A surface built from strands and loops poses a mixed chemical problem. Its greasy side chains need shelter from water, while its charges and exposed backbone need partners to replace any water that a binder pushes away. The surface here belongs to a bacterial ChrR-like cupin domain-containing protein, and the binder is a helical miniprotein of 83 residues. Every structure below, and every gain, loss or lack of change, is estimated by computation rather than measured.

Target sequence: MLIRADFSEIAIVKPEDYHWVRSPHGEVERVMFDRIGKEQARATSLVKFSQNSNFPKHQHPLGEEILVLSGVFTENGIDHFPSGWYLRNPHNSNHQVSSKEGSLIFVKLMQMSIYESKEVRINTNDSTNWIVTGNKKICPLYESDFEYTYLEKLNPDQLFINRSDQGIEIFIVSGQLQKEDQIYPTGSWIRFPPKQHAVLTVNKTDTTLYVKTQHLLHAQKNWND

Starting binder: MPDKPLLDYTLEEWKEMLREEFGITDEQLEAIQKKFGIDEENPIELVDEFVNADKEQEKFFEELGIDFEKVKKFFRERLKKLQ

Co-folded model of the target and the binder:
């Protein structure tokens, strides 16, 4: 299955264009932002868990990255992650998932190095996880030779400015951006191809972005086997 | 001005443009970098400081003798063309 799998092109999904796909059991709905693969896929999605959802233990080949957007995401029945928690589960990690209240998460699958071996758990609501340098307000989430992932906070009328020879991916966690005449509200997902500049204006309200750079170098792998 | 997108300029091209267009010296740029912890090898951080500066940062630029509003306007117009 290939969804927005041409990484030489800009890819955009706005909430008005969401296509929700229900799981066979109806406990989970997904918006697929991009996908490469069949049974095991490199994927970026929103995942909505129904109230009282429960999934048995399962593995994550090439890892799983999660940002909890609303509700409570629960691992192994005891680890509760409300809105604002960021998680990384390394290659072949195994966990049981549930959500008593229901939840919405931003998820990336099969995008980690096999050499990444440590779990990451970051509360992005904790101000001590934020760095202020000049006018930049950033919550670092992960950094390696293959990616730099962070949250960025911007005030109204500020510009988001980024350039990466290896691509840029943005998810609007709260607030909204504007590019020319287009408005990108909360929940918008934008992927810029390698060597393309990302320049967007914060529109009206304080905005928080999930930003990933340097990660698209290997994303153009052909999965058409 | 080099014939390429503004964000593709090298650091030296940025410095030359700032000097030619605004009379901004290497000493003024070094003072800004030191004050705000800007990575000298990443010119995008320098652009970000000019276009997104808060009032305290604007005051610092003006104390250095920089016409901040002129620089900010120039960069914002050029950056919006890259949208």
């Amino acid at each position: 299955m290939l969804i927005r799998a041409d990484f030489s092109e800009i890819a955009i999904v706005k909430p008005e264009d969401y296509h929700w796909v229900r799981s066979p059991h109806g406990e989970v709905e997904r918006v697929m932002f991009d996908r490469i693969g069949k049974e095991q896929a490199r994927a970026t999605s929103l995942v909505k868990f129904s109230q009282n959802s429960n999934f048995p233990k399962h593995q994550h080949p090439l890892g799983e990255e999660i940002l909890v957007l609303s509700g409570v995401f629960t691992e192994n029945g005891i680890d509760h992650f409300p809105s604002g928690w960021y998680l990384r589960n390394p290659h072949n990690s195994n966990h049981q998932v549930s959500s008593k209240e229901g939840s919405l998460i931003f998820v990336k699958l099969m995008q980690m190095s096999i050499y990444e071996s440590k779990e990451v758990r970051i509360n992005t609501n904790d101000s001590t996880n934020w760095i202020v340098t000049g006018n930049k307000k950033i919550c670092p989430l992960y950094e390696s030779d293959f990616e730099y992932t962070y949250l960025e906070k911007l005030n109204p009328d500020q510009l988001f400015i980024n350039r990466s020879d290896q691509g840029i991916e943005i998810f609007i966690v709260s607030g909204q951006l504007q590019k020319e005449d287009q408005i990108y509200p909360t929940g918008s997902w934008i992927r810029f191809p390698p060597k393309q500049h990302a320049v967007l204006t914060v529109n009206k309200t304080d905005t928080t972005l999930y930003v990933k750079t340097q990660h698209l170098l290997h994303a153009q792998k052909n999965w058409n086997d | 001005m080099p014939d390429k997108p503004l964000l593709d300029y090298t650091l030296e091209e940025w410095k030359e443009m700032l000097r030619e267009e605004f009379g901004i010296t290497d000493e003024q740029l070094e003072a800004i970098q030191k004050k705000f912890g800007i990575d000298e090898e990443n010119p995008i951080e320098l652009v970000d400081e000019f276009v997104n500066a808060d009032k305290e940062q604007e005051k610092f630029f003006e104390e250095l003798g920089i016409d901040f509003e002129k620089v900010k306007k120039f960069f914002r117009e050029r950056l919006k063309k890259l949208q």

Residues numbered above 130 belong to the target, and those numbered up to 83 belong to the binder. Each candidate is made from, and compared with, the current lead, which at first is the starting binder.

## Candidate 1

What happens when D48S+E49Q turns two acids in helix 3 into neutral polar residues?

The pair is predicted to be advantageous. S48 keeps the backbone hydrogen bond that D48 makes to the target's N135, and Q49 bonds to the N135 backbone just as E49 does. These unchanged contacts do not explain the gain, though neutral groups may be cheaper to draw out of water. Both swaps carry forward.

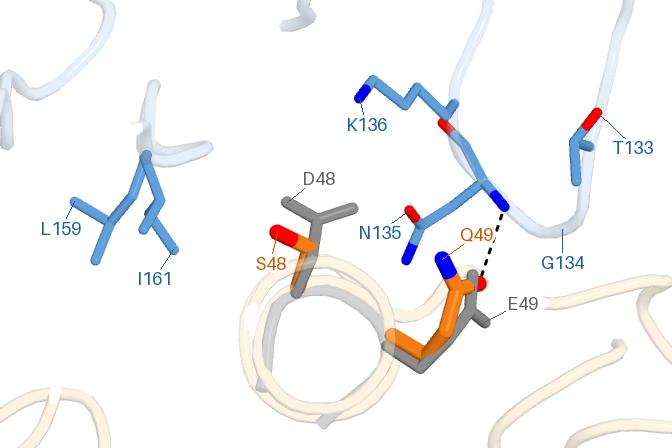
D48S+E49Q near the target's T133 to K136, with old side chains in gray, new ones in orange and target residues in blue. Each close-up shows one of several predicted models, with close polar atoms joined by dashes; some don't hold up in repeat predictions, and the text doesn't count them.

## Candidate 2

How does L7H+I44Y fare, with rings replacing two aliphatic side chains?

It is predicted to be strongly damaging. H7, in the opening loop, gains a hydrogen bond to H197 but gives up leucine's contact with I161. Y44, in helix 3, still covers I161 and also reaches N162 and R163. Meanwhile P5 leaves H197, and D8 loses its bonds to R163 and H197, suggesting that the rings displace the loop.

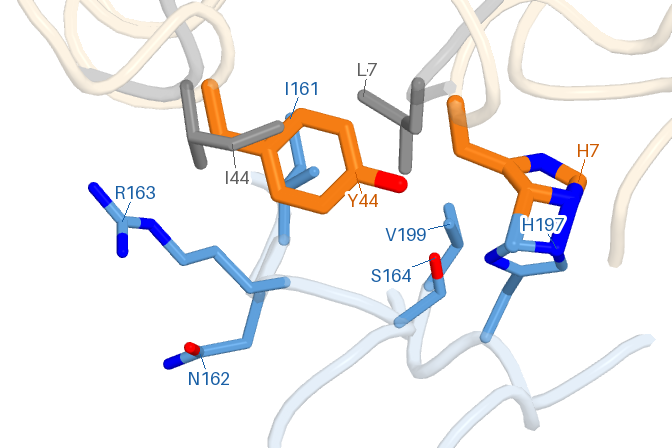
L7H+I44Y beside the target's I161, N162, R163 and H197.

## Candidate 3

What does L7K+Q83L do at the two ends of the binder?

The prediction is heavy damage, and no reliable bound arrangement emerges. In the lead, L7 rests against I161 and H197, while Q83 hydrogen-bonds to T201 and the V199 backbone. Lysine would bring charge to a greasy contact, and a leucine side chain cannot make hydrogen bonds, so either could be responsible.

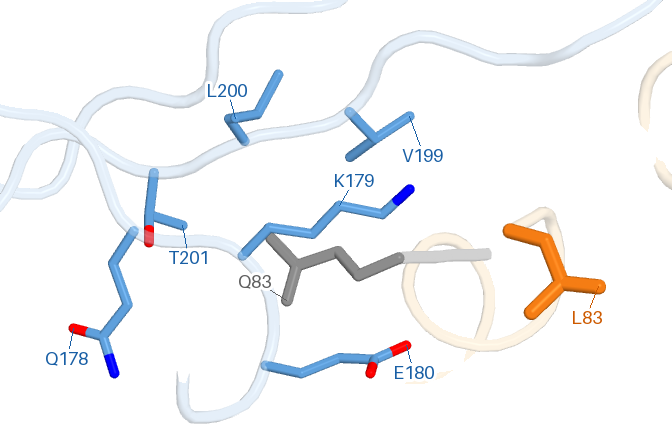
Q83L near the target's K179, V199 and T201.

## Candidate 4

What follows from I44E+Q49S, both in helix 3?

This candidate is predicted to be very damaging. E44 stays against I161 and forms a salt bridge with K136, but S49 loses glutamine's bond to the N135 backbone. The binder's F36 also lets go of G134, and Q57 no longer nestles against N135. A new ion pair apparently cannot make up for a looser hold on this target loop.

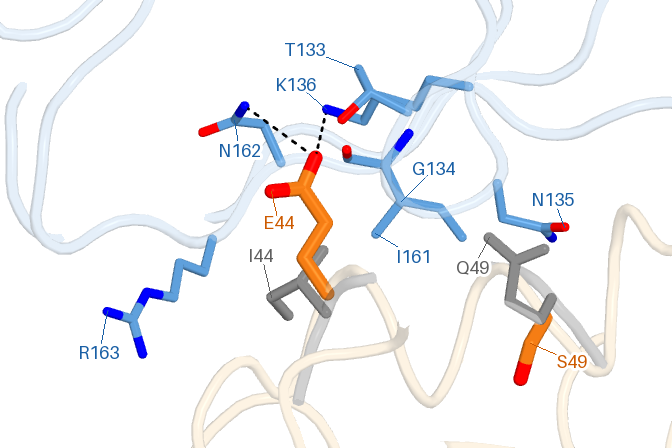
I44E+Q49S among the target's N135, K136, I161 and N162.

## Candidate 5

What is the effect of Q49N+E63K+R76K?

Severe damage is predicted. N49, shorter than glutamine, only grazes G134 and N135. In helix 5, R76 lies against L159 and engages D157 through both a salt bridge and a backbone hydrogen bond, whereas K76 merely brushes them. Position 63 has no lasting target contact either way. Keeping an amide or a positive charge seems insufficient when reach and shape change.

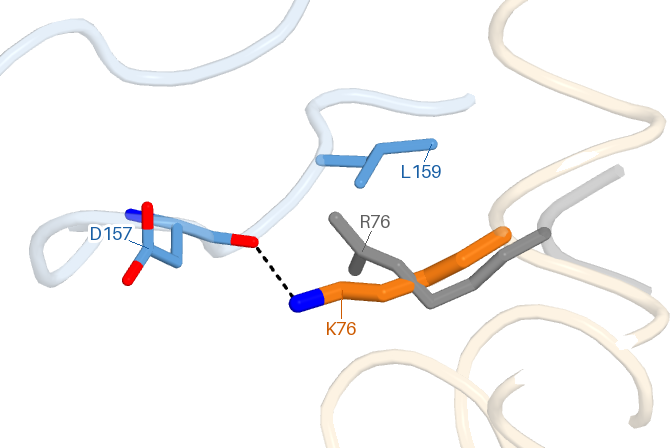
R76K beside the target's D157 and L159.

## Candidate 6

How does the lead respond to I44Q+R76K?

The combination is predicted to be damaging, though less so than the previous one. Q44 gives up isoleucine's close fit with I161, and K76 keeps none of arginine's contacts. New interactions elsewhere, including a salt bridge from the binder's E45 to K136, do not compensate. Lysine again seems a poor stand-in for arginine's flat guanidinium group, although neither candidate tests it alone.

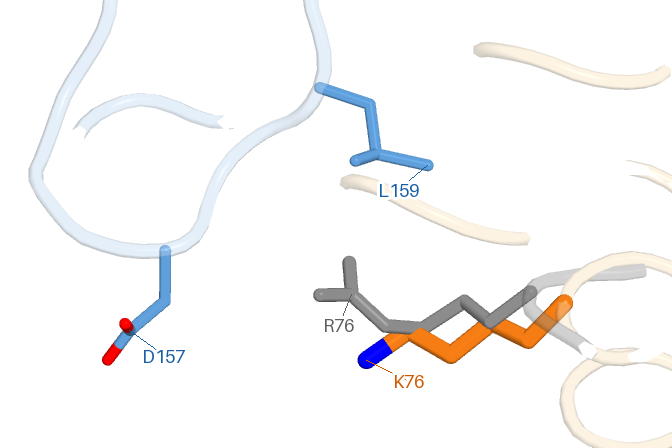
R76K with the target's D157 and L159.

## Candidate 7

What comes of F36V+N52Y, which shrinks one side chain and enlarges another?

It is predicted to be highly damaging, leaving no trustworthy model of the complex. In the lead, F36 in helix 2 touches G134 and shares a backbone hydrogen bond with it. N52 in helix 3 bonds to N135, Q158 and the L159 backbone. Tyrosine may be too bulky for that junction, and valine may cover G134 poorly.

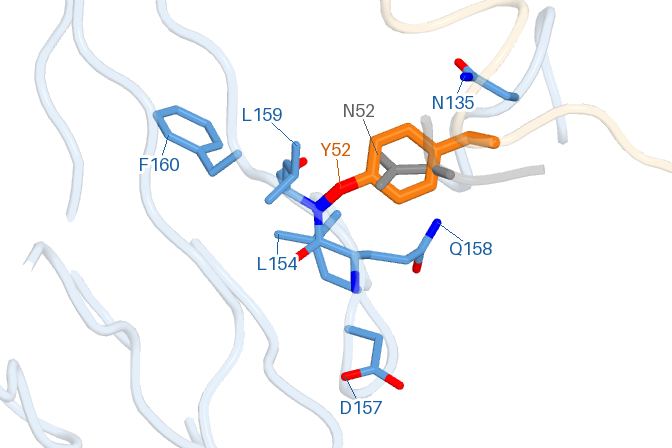
N52Y near the target's N135, Q158 and L159.

## Candidate 8

Does K34D+A53Y change the picture?

Yes, it is predicted to be very damaging. Position 34 in helix 2 stays clear of the target, and loop residue 53 trades a faint touch on N135 for one on Q158. The losses lie elsewhere: P5 leaves H197, L7 leaves I161 and F36 loses its bond to G134. The binder may have shifted, but the local contacts do not show why.

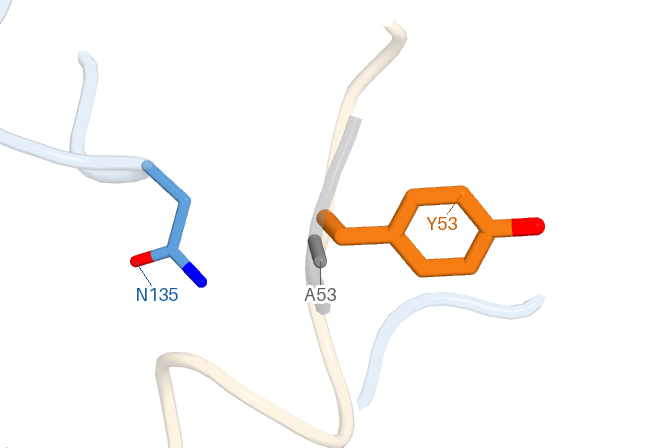
A53Y beside the target's N135.

## Candidate 9

Where does N52F+A53Q+R76K leave the design?

The trio is predicted to be severely damaging, and the binder cannot be placed with confidence. Phenylalanine lacks the amide with which N52 can bond to the L159 backbone, and lysine again replaces the arginine that holds D157. A53 only skims N135 in the lead, so the other swaps are likelier suspects.

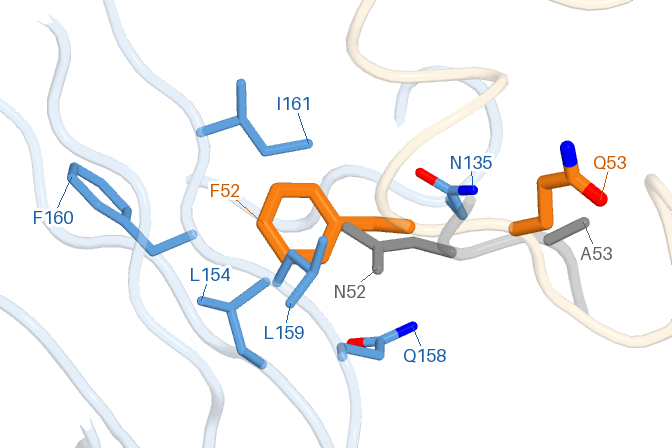
N52F+A53Q near the target's N135, Q158 and L159, with the variant laid onto the earlier design's pose.

## Candidate 10

What should be expected of P5S+R76H?

The prediction is a strongly damaging change. S5 retains little of the contact between proline's ring and H197. H76 loses arginine's bonds to D157 and its close fit with L159, probably because histidine is shorter and mostly uncharged. A new contact between Q49 and G134 does not offset these losses.

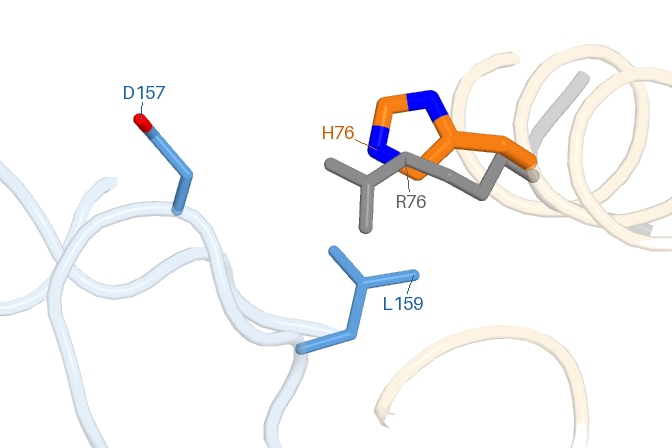
R76H next to the target's D157 and L159.

## Candidate 11

How does Y9W+Q57T compare with the current lead?

It is predicted to be advantageous. Neither Y9 nor W9 holds the target, and T57 in helix 4 gives up glutamine's hydrogen bond to N135, so the swapped residues' contacts do not explain the gain. Nearby, E45 forms a salt bridge with K136 and Q49 adds a bond to the T133 backbone, while F36 and S48 lose backbone bonds. The binder may settle more favorably around this loop. Both swaps join the lead.

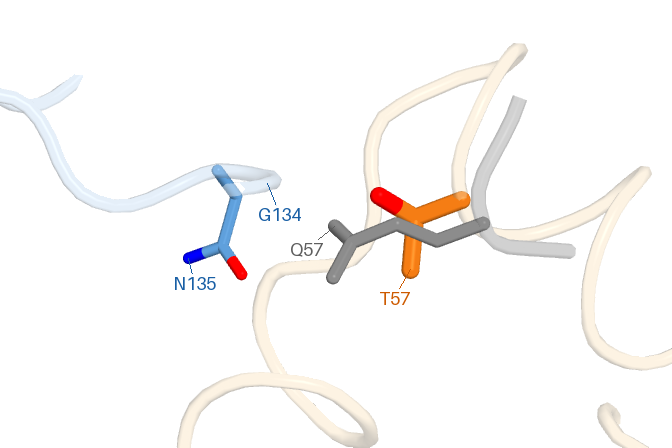
Q57T beside the target's G134 and N135.

## Candidate 12

What happens when S48P+A53P places prolines in and just after helix 3?

They are predicted to be very damaging together. P48 makes a backbone bond to N135 that S48 now lacks, and position 53 still just grazes N135. However, Q49 loses its bonds to the T133 and N135 backbones, and F36 leaves G134. Proline's rigid ring and missing backbone NH may distort the helix that positions Q49.

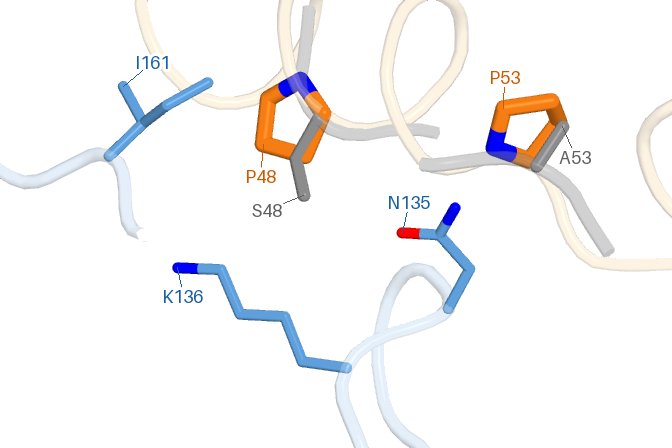
S48P+A53P near the target's N135, K136 and I161.

## Candidate 13

How do the aromatic swaps R76F+L82F fare in helix 5?

Their effect is predicted to be strongly damaging. F76 still lies against L159 but cannot bond to D157, and F82, like leucine, hardly meets the target. V51 gains contact with L159 and K80 with T201, yet P5, L7 and F36 all lose contacts. Greasy bulk seems to supply only part of what arginine offers.

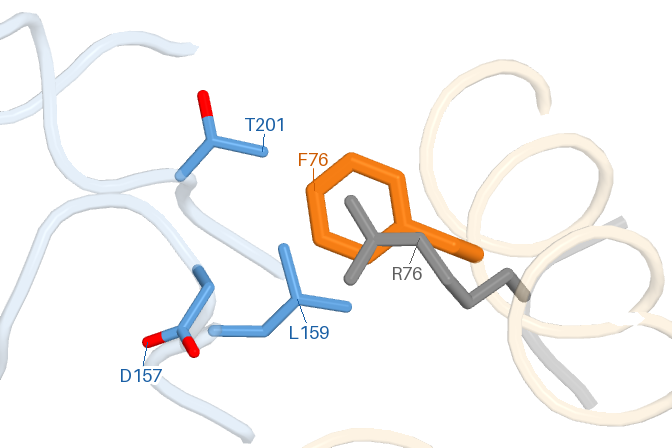
R76F with the target's D157, L159 and T201.

## Candidate 14

What is the result of Q33M+E41D+E45D?

This set is predicted to be advantageous. Positions 33 and 41 have no persistent target contact before or after. D45, in helix 3, keeps glutamate's salt bridge and close contact with K136. Q49 now rests against G134, and D54 gains a backbone bond to N135. The shorter acid may draw the target loop closer, but no single swap can be credited. All three carry forward.

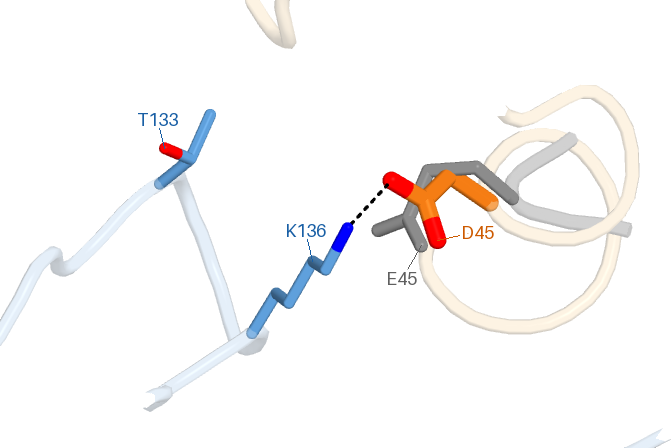
E45D beside the target's T133 and K136.

## Candidate 15

What does L7Q+R76H+L82Q do to the lead?

Heavy damage is predicted, with no dependable bound structure. Glutamine puts a polar group where L7 covers I161 and H197, and histidine probably cannot reproduce the bond from R76 to the D157 backbone. L82 has only slight contact with H197 and V199, so its role is less clear.

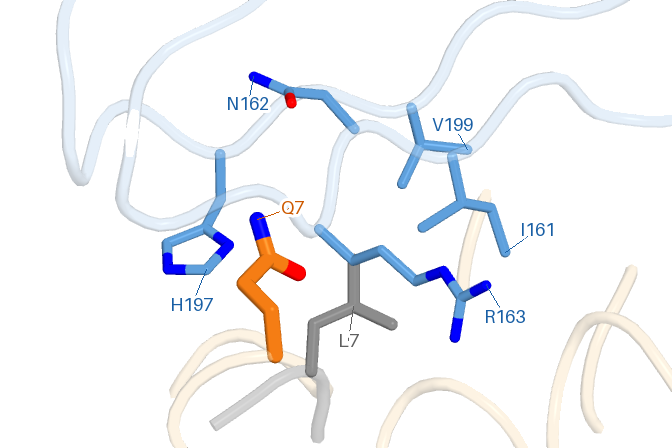
L7Q near the target's I161, H197 and V199.

## Candidate 16

How much does K55P+E58K+L82E matter?

A great deal: it is predicted to be very damaging. Positions 55 and 58 in helix 4 stay off the target, and E82 loses leucine's light touch on H197 and V199. F36 also leaves T133 and G134, and D45 sits less snugly against K136. Proline and the new charges may disturb the binder's own shape.

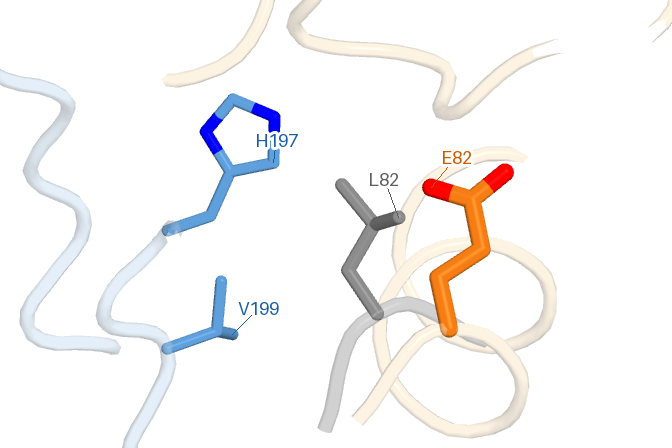
L82E beside the target's H197 and V199.

## Candidate 17

What follows from N52E+L82P+Q83R?

The swaps are predicted to be severely damaging, and no convincing complex emerges. Glutamate lacks the side-chain hydrogen bond donor of N52 and brings negative charge near D157. Proline could break the end of helix 5, and arginine may fit poorly where Q83 meets V199 and bonds to T201.

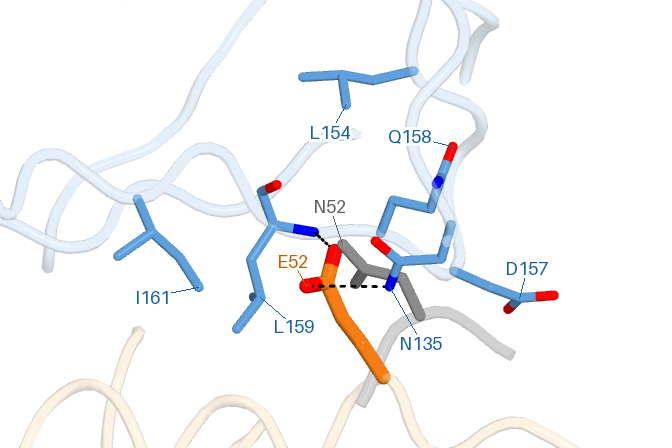
N52E near the target's N135, D157, Q158 and L159.

## What this target wants

The best design overall is candidate 14, which carries Y9W+Q33M+E41D+E45D+D48S+E49Q+Q57T. It is predicted to be far better than the start, and its interface is modelled with confidence.

Final binder: MPDKPLLDWTLEEWKEMLREEFGITDEQLEAIMKKFGIDEDNPIDLVSQFVNADKETEKFFEELGIDFEKVKKFFRERLKKLQ

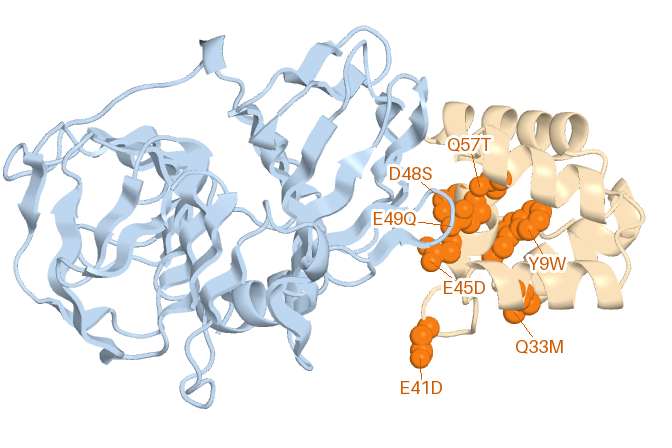
The whole final complex, with the target in pale blue, the binder in pale orange and side chains that differ from the start as orange spheres.

The predictions favor compact nonpolar side chains over the target's L159, I161, V199 and H197, supplied by the binder's P5, L7, I44, V51 and L79. Around that patch they favor polar groups of the right reach: N52 for the L159 backbone, R76 for the D157 backbone, Q83 for T201 and D8 for H197. At the target's T133 to K136 stretch, they favor F36 as a cover, glutamine at 49 for backbone hydrogen bonds and an acid at 45 facing K136. T57 and the D54 backbone also bond to N135 in the final model.

The predictions disfavor replacing N52 or R76, shortening Q49, putting polar or bulky residues at 7 and 44, and adding prolines in or beside the helices. Because every candidate combines swaps, these preferences are inferences, best supported where different combinations agree, as at 7, 44, 52 and 76.